# Minibinder variants against a Thermoplasmata class II aldolase/adducin domain protein

The target was a class II aldolase/adducin N-terminal domain-containing protein from Thermoplasmata.

Target sequence: MRVIFLSKEEVKNPLVEEIKEAGKIVKEKGLVEGSFGNISARYGKRMIITASGSDLGNLGDDDFVEVIDYNPITDIALVIGLKKPSIETPMHWLIYKKPEINAIIHTHKIFDFAPTTEKYAPPGSIELAMEALKALKNANLINLRDHGSVAVGFDLKKALEELKCL

Starting binder sequence: MTAKEKKEATKTLLKMLATVKEHADIYNGKRDNGKNTKAIKKAFDDATAAFIKFGEEILRALQ

Structure prediction before any mutation:
């Protein structure tokens, strides 16, 4: 994914505080370790996503990226922020084509009760996003084969509930 | 779209992206001289919107 910074500045948005709180909860529940996992929320036609390499349990104000656009043809993201967005930006962006989804939490934990994608696909690939979309047709918590899990919701509270964090 | 058409569309998107970057640098430059930035911001917003719109048109043509 090629990243183009339209502006290098801190993201100022109410969703930042909601994502920080979700990150603390996910970390406290043991669903993420180190710099693994990512969280996003829909912001109009854009999204706010955690930066690459960020610690979800200790997100700083510089760990957020506003994605203005992502194009799956060129693999180019247009962003505002101080750091590169998560490598999973293509998957998050394409999931938001489903209008009922406004929050996404990705962890590296597998949930035995959740459906799993048919195929493995590499992190950051369009193929992974397509596998996720297929599995999300009938579930709000899915496993990504040999990778982790994705929880979606109308808001971050609902996504946390899918993960059994609330 | 054919492979040749995809290649030409990608080339056009990359040219439009270069224009977006140029306008972004002008608008976001630390040396805003206090002149009317309304025209500069509009040029930046228009270039960005055109890039996004063309990219969406290409994506629809591939579906």
């Amino acid at each position: 994914m090629r990243v183009i910074f339209l502006s290098k500045e801190e993201v100022k948005n109410p969703l930042v505080e909601e994502i920080k709180e979700a990150g603390k909860i996910v970390k406290e529940k043991g669903l993420v370790e180190g710099s693994f996992g990512n969280i996003s929320a829909r912001y109009g036609k854009r999204m706010i996503i955690t930066a690459s390499g960020s610690d979800l349990g200790n997100l700083g104000d510089d760990d957020f990226v506003e994605v203005i656009d992502y194009n799956p043809i060129t693999d180019i993201a247009l962003v505002i922020g101080l750091k590169k967005p998560s490598i999973e930006t293509p998957m998050h962006w394409l999931i938001y084509k489903k209008p009922e989804i406004n929050a996404i939490i990705h962890t590296h934990k597998i949930f035995d009760f959740a459906p799993t994608t048919e195929k493995y696909a590499p992190p950051g690939s369009i193929e992974l996003a397509m596998e996720a979309l297929k599995a999300l047709k009938n579930a709000n918590l899915i496993n990504l084969r040999d990778h982790g899990s994705v929880a979606v919701g109308f808001d971050l509270k609902k996504a946390l509930e899918e993960l059994k964090c609330l | 779209m054919t492979a040749k058409e995809k290649k030409e569309a990608t080339k056009t998107l990359l040219k439009m992206l270069a224009t977006v970057k140029e306008h972004a640098d002008i608008y976001n430059g630390k040396r805003d001289n206090g002149k009317n930035t309304k025209a500069i911001k509009k040029a930046f917003d228009d270039a960005t919107a055109a890039f996004i719109k063309f990219g969406e048109e290409i994506l629809r043509a591939l579906q």

All structures and outcomes came from comparing computed models of the complex, and none was measured.

## Trial 1: I58M

Carrying I58M, the binder formed a weaker predicted interaction with the target than the starting design, which remained the reference. Ile58, on the binder's second helix, had rested against the target's loop residue Ile73. The variant could not be placed reliably on the target, so its contacts offered no explanation.

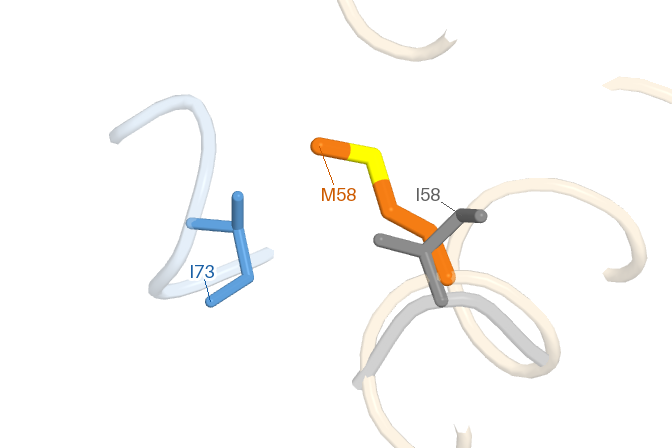
I58M beside target Ile73, with the old side chain in gray, the new one in orange and the target in blue. In every panel, a dashed line is a polar contact in that particular model; a bond that most other predictions lack is treated as absent in the text.

## Trial 2: I52K

Against the target, I52K made for a far worse predicted binder and was dropped. Ile52, on the binder's second helix, had packed against target Asp69 and Leu78, whereas the variant had no dependable binding mode. The starting interface may have relied on that nonpolar packing.

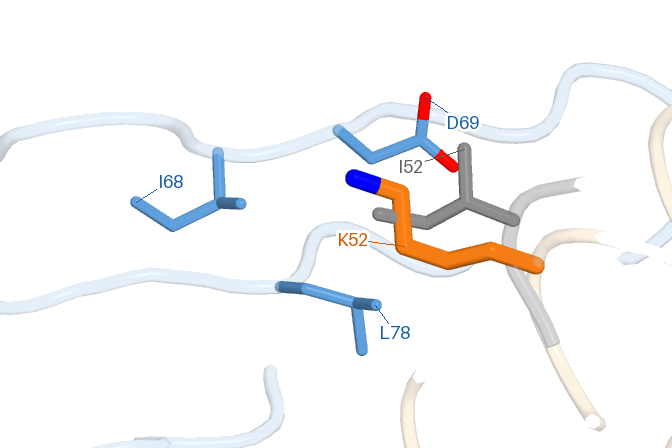
I52K with target Ile68, Asp69 and Leu78.

## Trial 3: K21E

The K21E variant's predicted affinity increased greatly, and it became the reference. Lys21, on the binder's first helix, had held a positive charge near target Arg2. Glu21 instead formed a salt bridge with that arginine and lay against target Ile4. The gain could have reflected relief of the repulsion, the new contacts, or both.

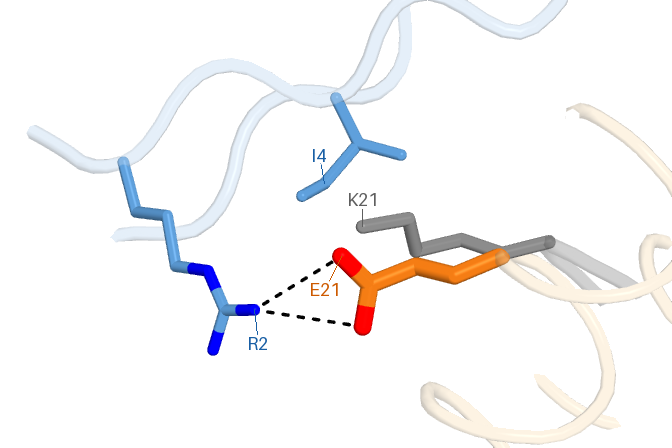
K21E with target Arg2 and Ile4.

## Trial 4: F51Y

Predicted affinity for the F51Y variant went up, and the mutation was kept. Both rings packed from the second helix onto target Leu78. Elsewhere, binder Leu17 and Ile58 gained contacts with target Ile76 and Ile73, respectively, and binder Glu56 no longer sat near the like-charged target Asp69. Binder Ile52 lost target Leu78, and the binder's Gly55 backbone lost a hydrogen bond to target Asn71. The benefit may have come from these surrounding shifts.

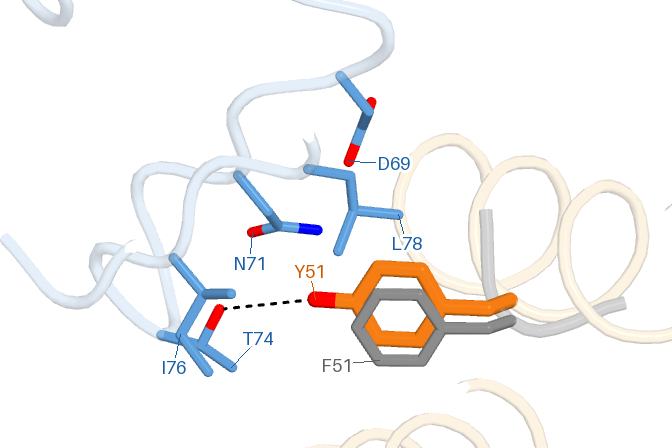
F51Y with target Asp69, Asn71, Thr74, Ile76 and Leu78.

## Trial 5: L59V

With L59V, the binder's modelled interaction roughly matched that of the reference, which was retained. Valine reached target Pro72 and Ile73 just as leucine had, and the binder's Gly55 backbone regained its bond to target Asn71. A smaller hydrophobic side chain apparently sufficed against this loop.

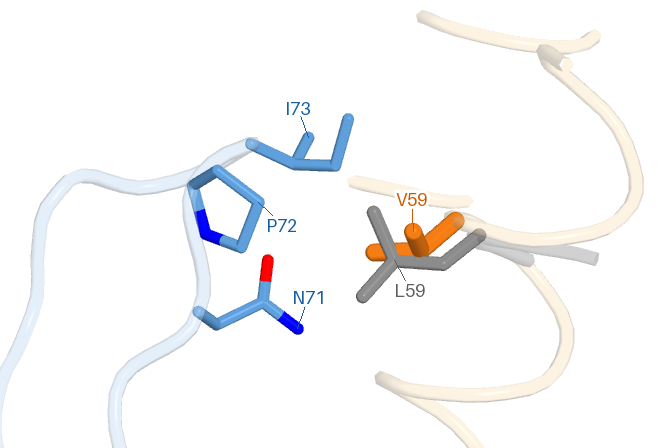
L59V with target Asn71, Pro72 and Ile73.

## Trial 6: N28Y

N28Y made for a worse binder in the predictions and was set aside. Binder Asn28 had hydrogen-bonded to target Ser7 and the backbone of target Leu6. Tyrosine replaced those bonds with packing against target Leu6, Ser7 and Ile80. Binder Leu17 and Val20 gained nonpolar contacts, but binder Glu21 lost its salt bridge and binder Arg31 its bond to target Ser7. The bulky ring probably shifted the first helix and disturbed its polar pairing with the target strand.

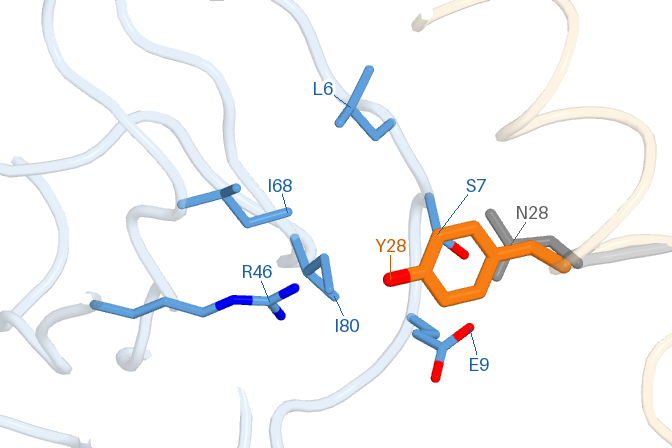
N28Y near target Leu6, Ser7, Glu9 and Ile80, with the old binder laid onto the new pose.

## Trial 7: A24L and I52H

The A24L/I52H variant's computed affinity decreased sharply, and neither mutation was kept. Binder Ala24 had only grazed target Leu6, while binder Ile52 had leaned on target Asp69. No trustworthy placement emerged for the variant. Crowding at position 24 and poorer packing at 52 were both plausible, but could not be separated.

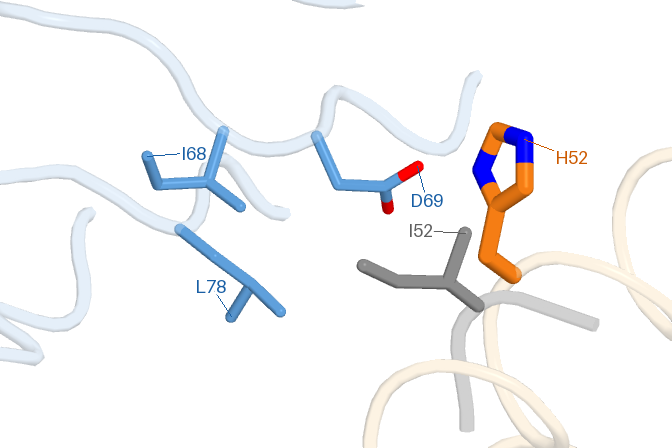
I52H with target Ile68, Asp69 and Leu78.

## Trial 8: L17A

Predicted affinity for the L17A variant rose, making it the reference. Leu17, on the binder's first helix, had packed against target Ile76, whereas alanine only brushed target Ile4 and Ile76. Binder Leu13, Leu14 and Ile52 picked up contacts with target Ile73, Thr74 and Leu78, respectively, although binder Asn28 lost its bond to target Ser7. Removing bulk may have let the helices settle more closely onto the target.

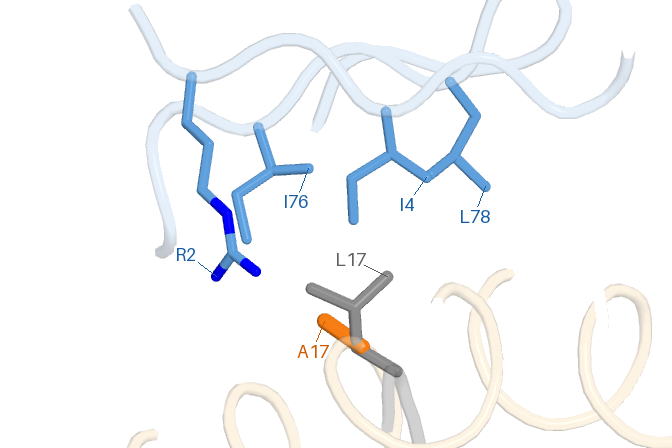
L17A with target Arg2, Ile4, Ile76 and Leu78.

## Trial 9: E21N

Carrying E21N, the binder formed a predicted interaction about as strong as that of the reference, so Glu21 stayed. Asparagine preserved the contact with target Ile4 but gave up the salt bridge to target Arg2. This suggested that K21E had helped mainly by removing a positive charge.

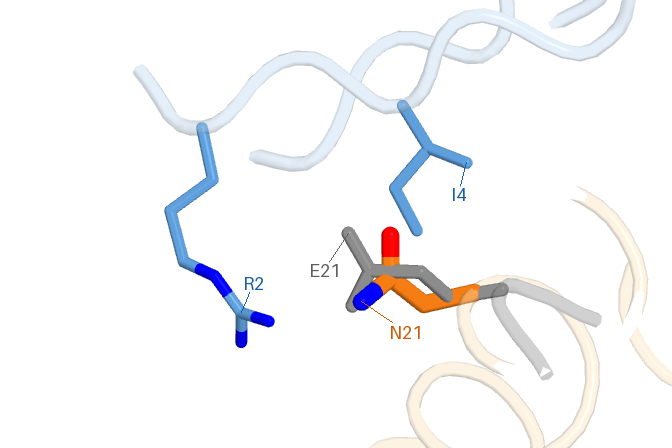
E21N with target Arg2 and Ile4.

## Trial 10: E21T

Against the target, E21T made for an essentially unchanged binder in the models and was not adopted. Threonine lost the salt bridge and only skimmed target Arg2 and Ile4. Binder Tyr27 gained contact with target Ser7, while binder Asn28 lost its bond to the target's Leu6 backbone. Again, avoiding repulsion seemed to be enough.

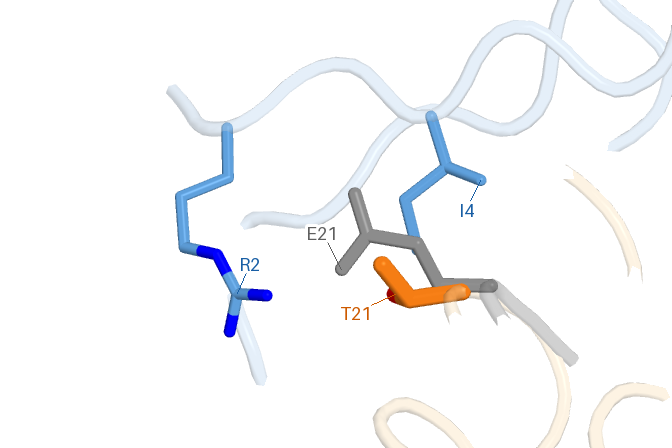
E21T with target Arg2 and Ile4.

## Trial 11: R31K and K53E

The R31K/K53E variant's predicted affinity was maintained, and the reference stood. Arg31, on the binder's first helix, had made a hydrogen bond to target Ser7 and a salt bridge to target Glu9, of which lysine kept only the bridge. Binder position 53 had no consistent target contact with either charge.

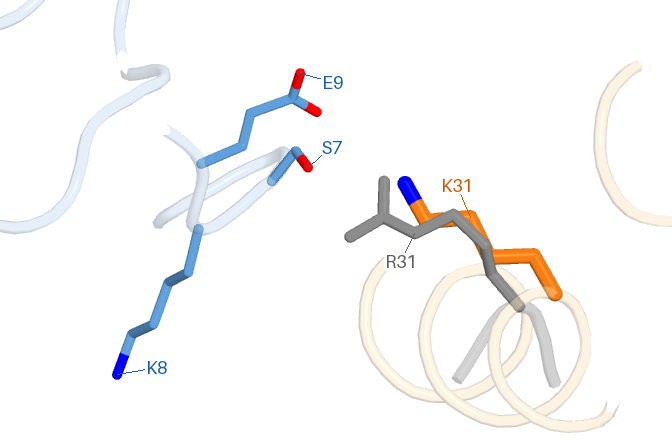
R31K, from the double mutant, with target Ser7, Lys8 and Glu9.

## Trial 12: L13M

Predicted affinity for the L13M variant stayed about the same, and the binder kept Leu13. Methionine retained leucine's contacts with target Ile73 and Thr74 and also reached target Asn71, as did binder Leu59 and the binder's Gly55 backbone. These added loop contacts brought no evident benefit.

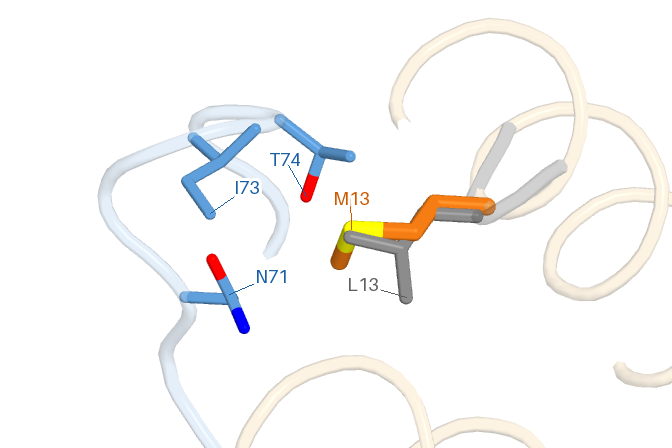
L13M with target Asn71, Ile73 and Thr74.

## Trial 13: R31K

With R31K alone, the binder's computed interaction was on a par with that of the reference, and Arg31 was retained. Lysine made only glancing contact with target Ser7 and Glu9, in place of arginine's hydrogen bond and salt bridge. Those bonds probably contributed little overall, as is common where water competes for polar groups.

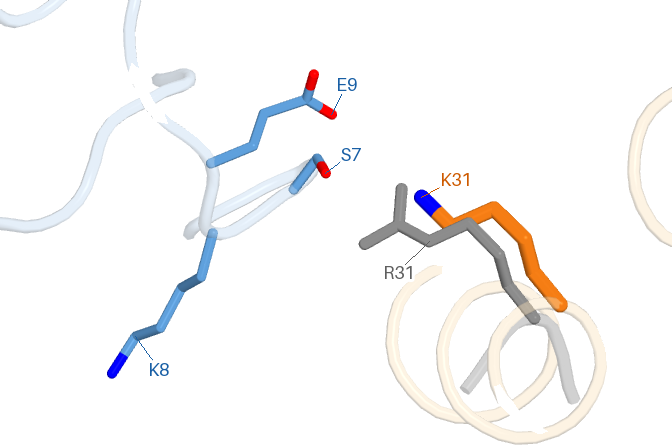
R31K with target Ser7, Lys8 and Glu9.

## Trial 14: Y51F

Y51F made for a comparable predicted binder, leaving the reference in place. Binder Tyr51 had by now acquired a hydrogen bond to target Thr74 alongside its packing on target Leu78. Phenylalanine lost the bond but contacted target Ile76 and Leu78, and binder Glu56 again approached target Asp69. The advantage of tyrosine in trial 4 therefore seemed to depend on context, since L17A had been added in between.

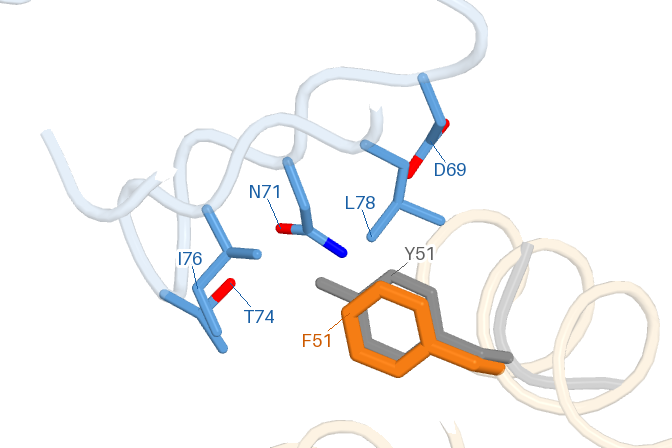
Y51F with target Asp69, Asn71, Thr74, Ile76 and Leu78.

## Trial 15: F44L and I58T

The F44L/I58T variant's modelled affinity increased, and both mutations entered the reference. These smaller second-helix residues kept their predecessors' partners, Leu44 against target Leu6 and Thr58 against target Ile73. Binder Tyr27 and Asn28 gained packing on target Ser7 and Lys8, respectively, while Asn28 lost its bond to the target's Leu6 backbone. The binder may have sat more favorably, but neither mutation could be credited alone.

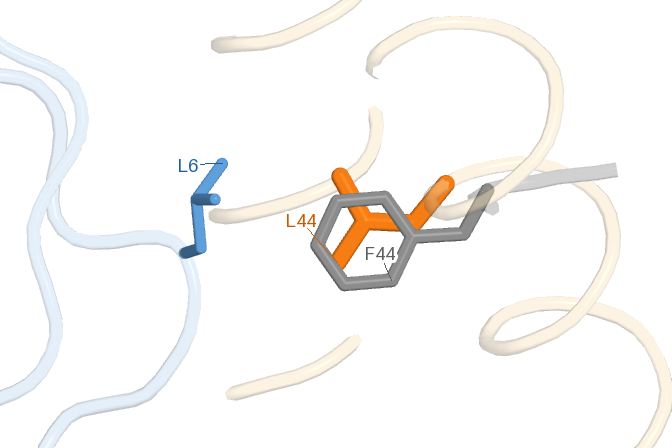
F44L with target Leu6.

## Trial 16: I52K

Predicted affinity for the I52K variant stayed about level this time, and the mutation was not carried forward. Lysine kept isoleucine's contact with target Asp69, without forming a salt bridge, and exchanged target Leu78 for Ile68. The contrast with trial 2 suggested that the intervening mutations had made the interface less dependent on binder Ile52.

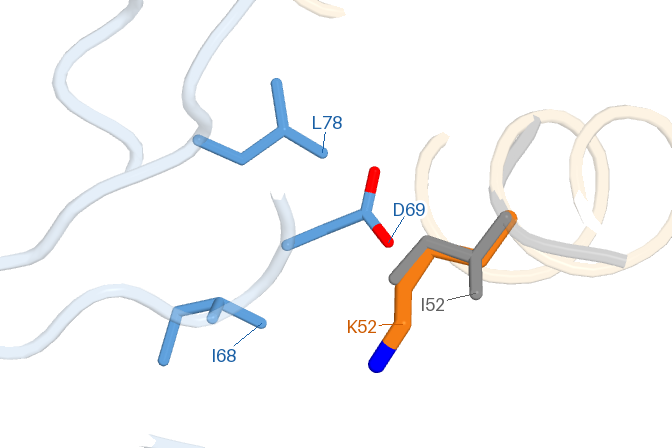
I52K with target Ile68, Asp69 and Leu78.

## Final design: L17A, K21E, F44L, F51Y and I58T

The trial 15 variant ranked best overall, with far better predicted binding than the starting design.

Final binder sequence: MTAKEKKEATKTLLKMAATVEEHADIYNGKRDNGKNTKAIKKALDDATAAYIKFGEETLRALQ

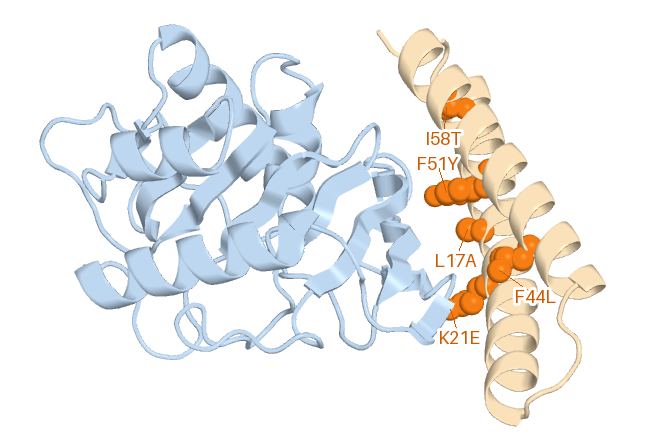
The final complex, with the target in pale blue, the binder in pale orange and side chains that differ from the start as orange spheres.

## What the predictions favored

The predictions favored largely hydrophobic coverage of the target's Pro72 to Thr74 loop, supplied by binder Thr10, Leu13, Leu14, Thr58, Leu59 and Leu62. On the strands, target Leu78 was met by an aromatic ring at binder position 51 and by Ile52, and target Leu6 by binder Leu44. Less bulk often suited this surface: alanine was preferred at binder position 17, as was the Leu44/Thr58 pair.

Among the binder's polar positions, the models favored an acidic or neutral polar residue at 21, opposite target Arg2, and asparagine at 28 to hydrogen-bond with the target's strand backbone. Either arginine or lysine served at 31, near target Glu9.

The clearest feature to avoid in the binder was a positive charge at 21. Tyrosine at 28, methionine at 58 and the A24L/I52H pair also lowered predicted affinity, while lysine at 52 was very costly in the starting design but tolerated in the final one.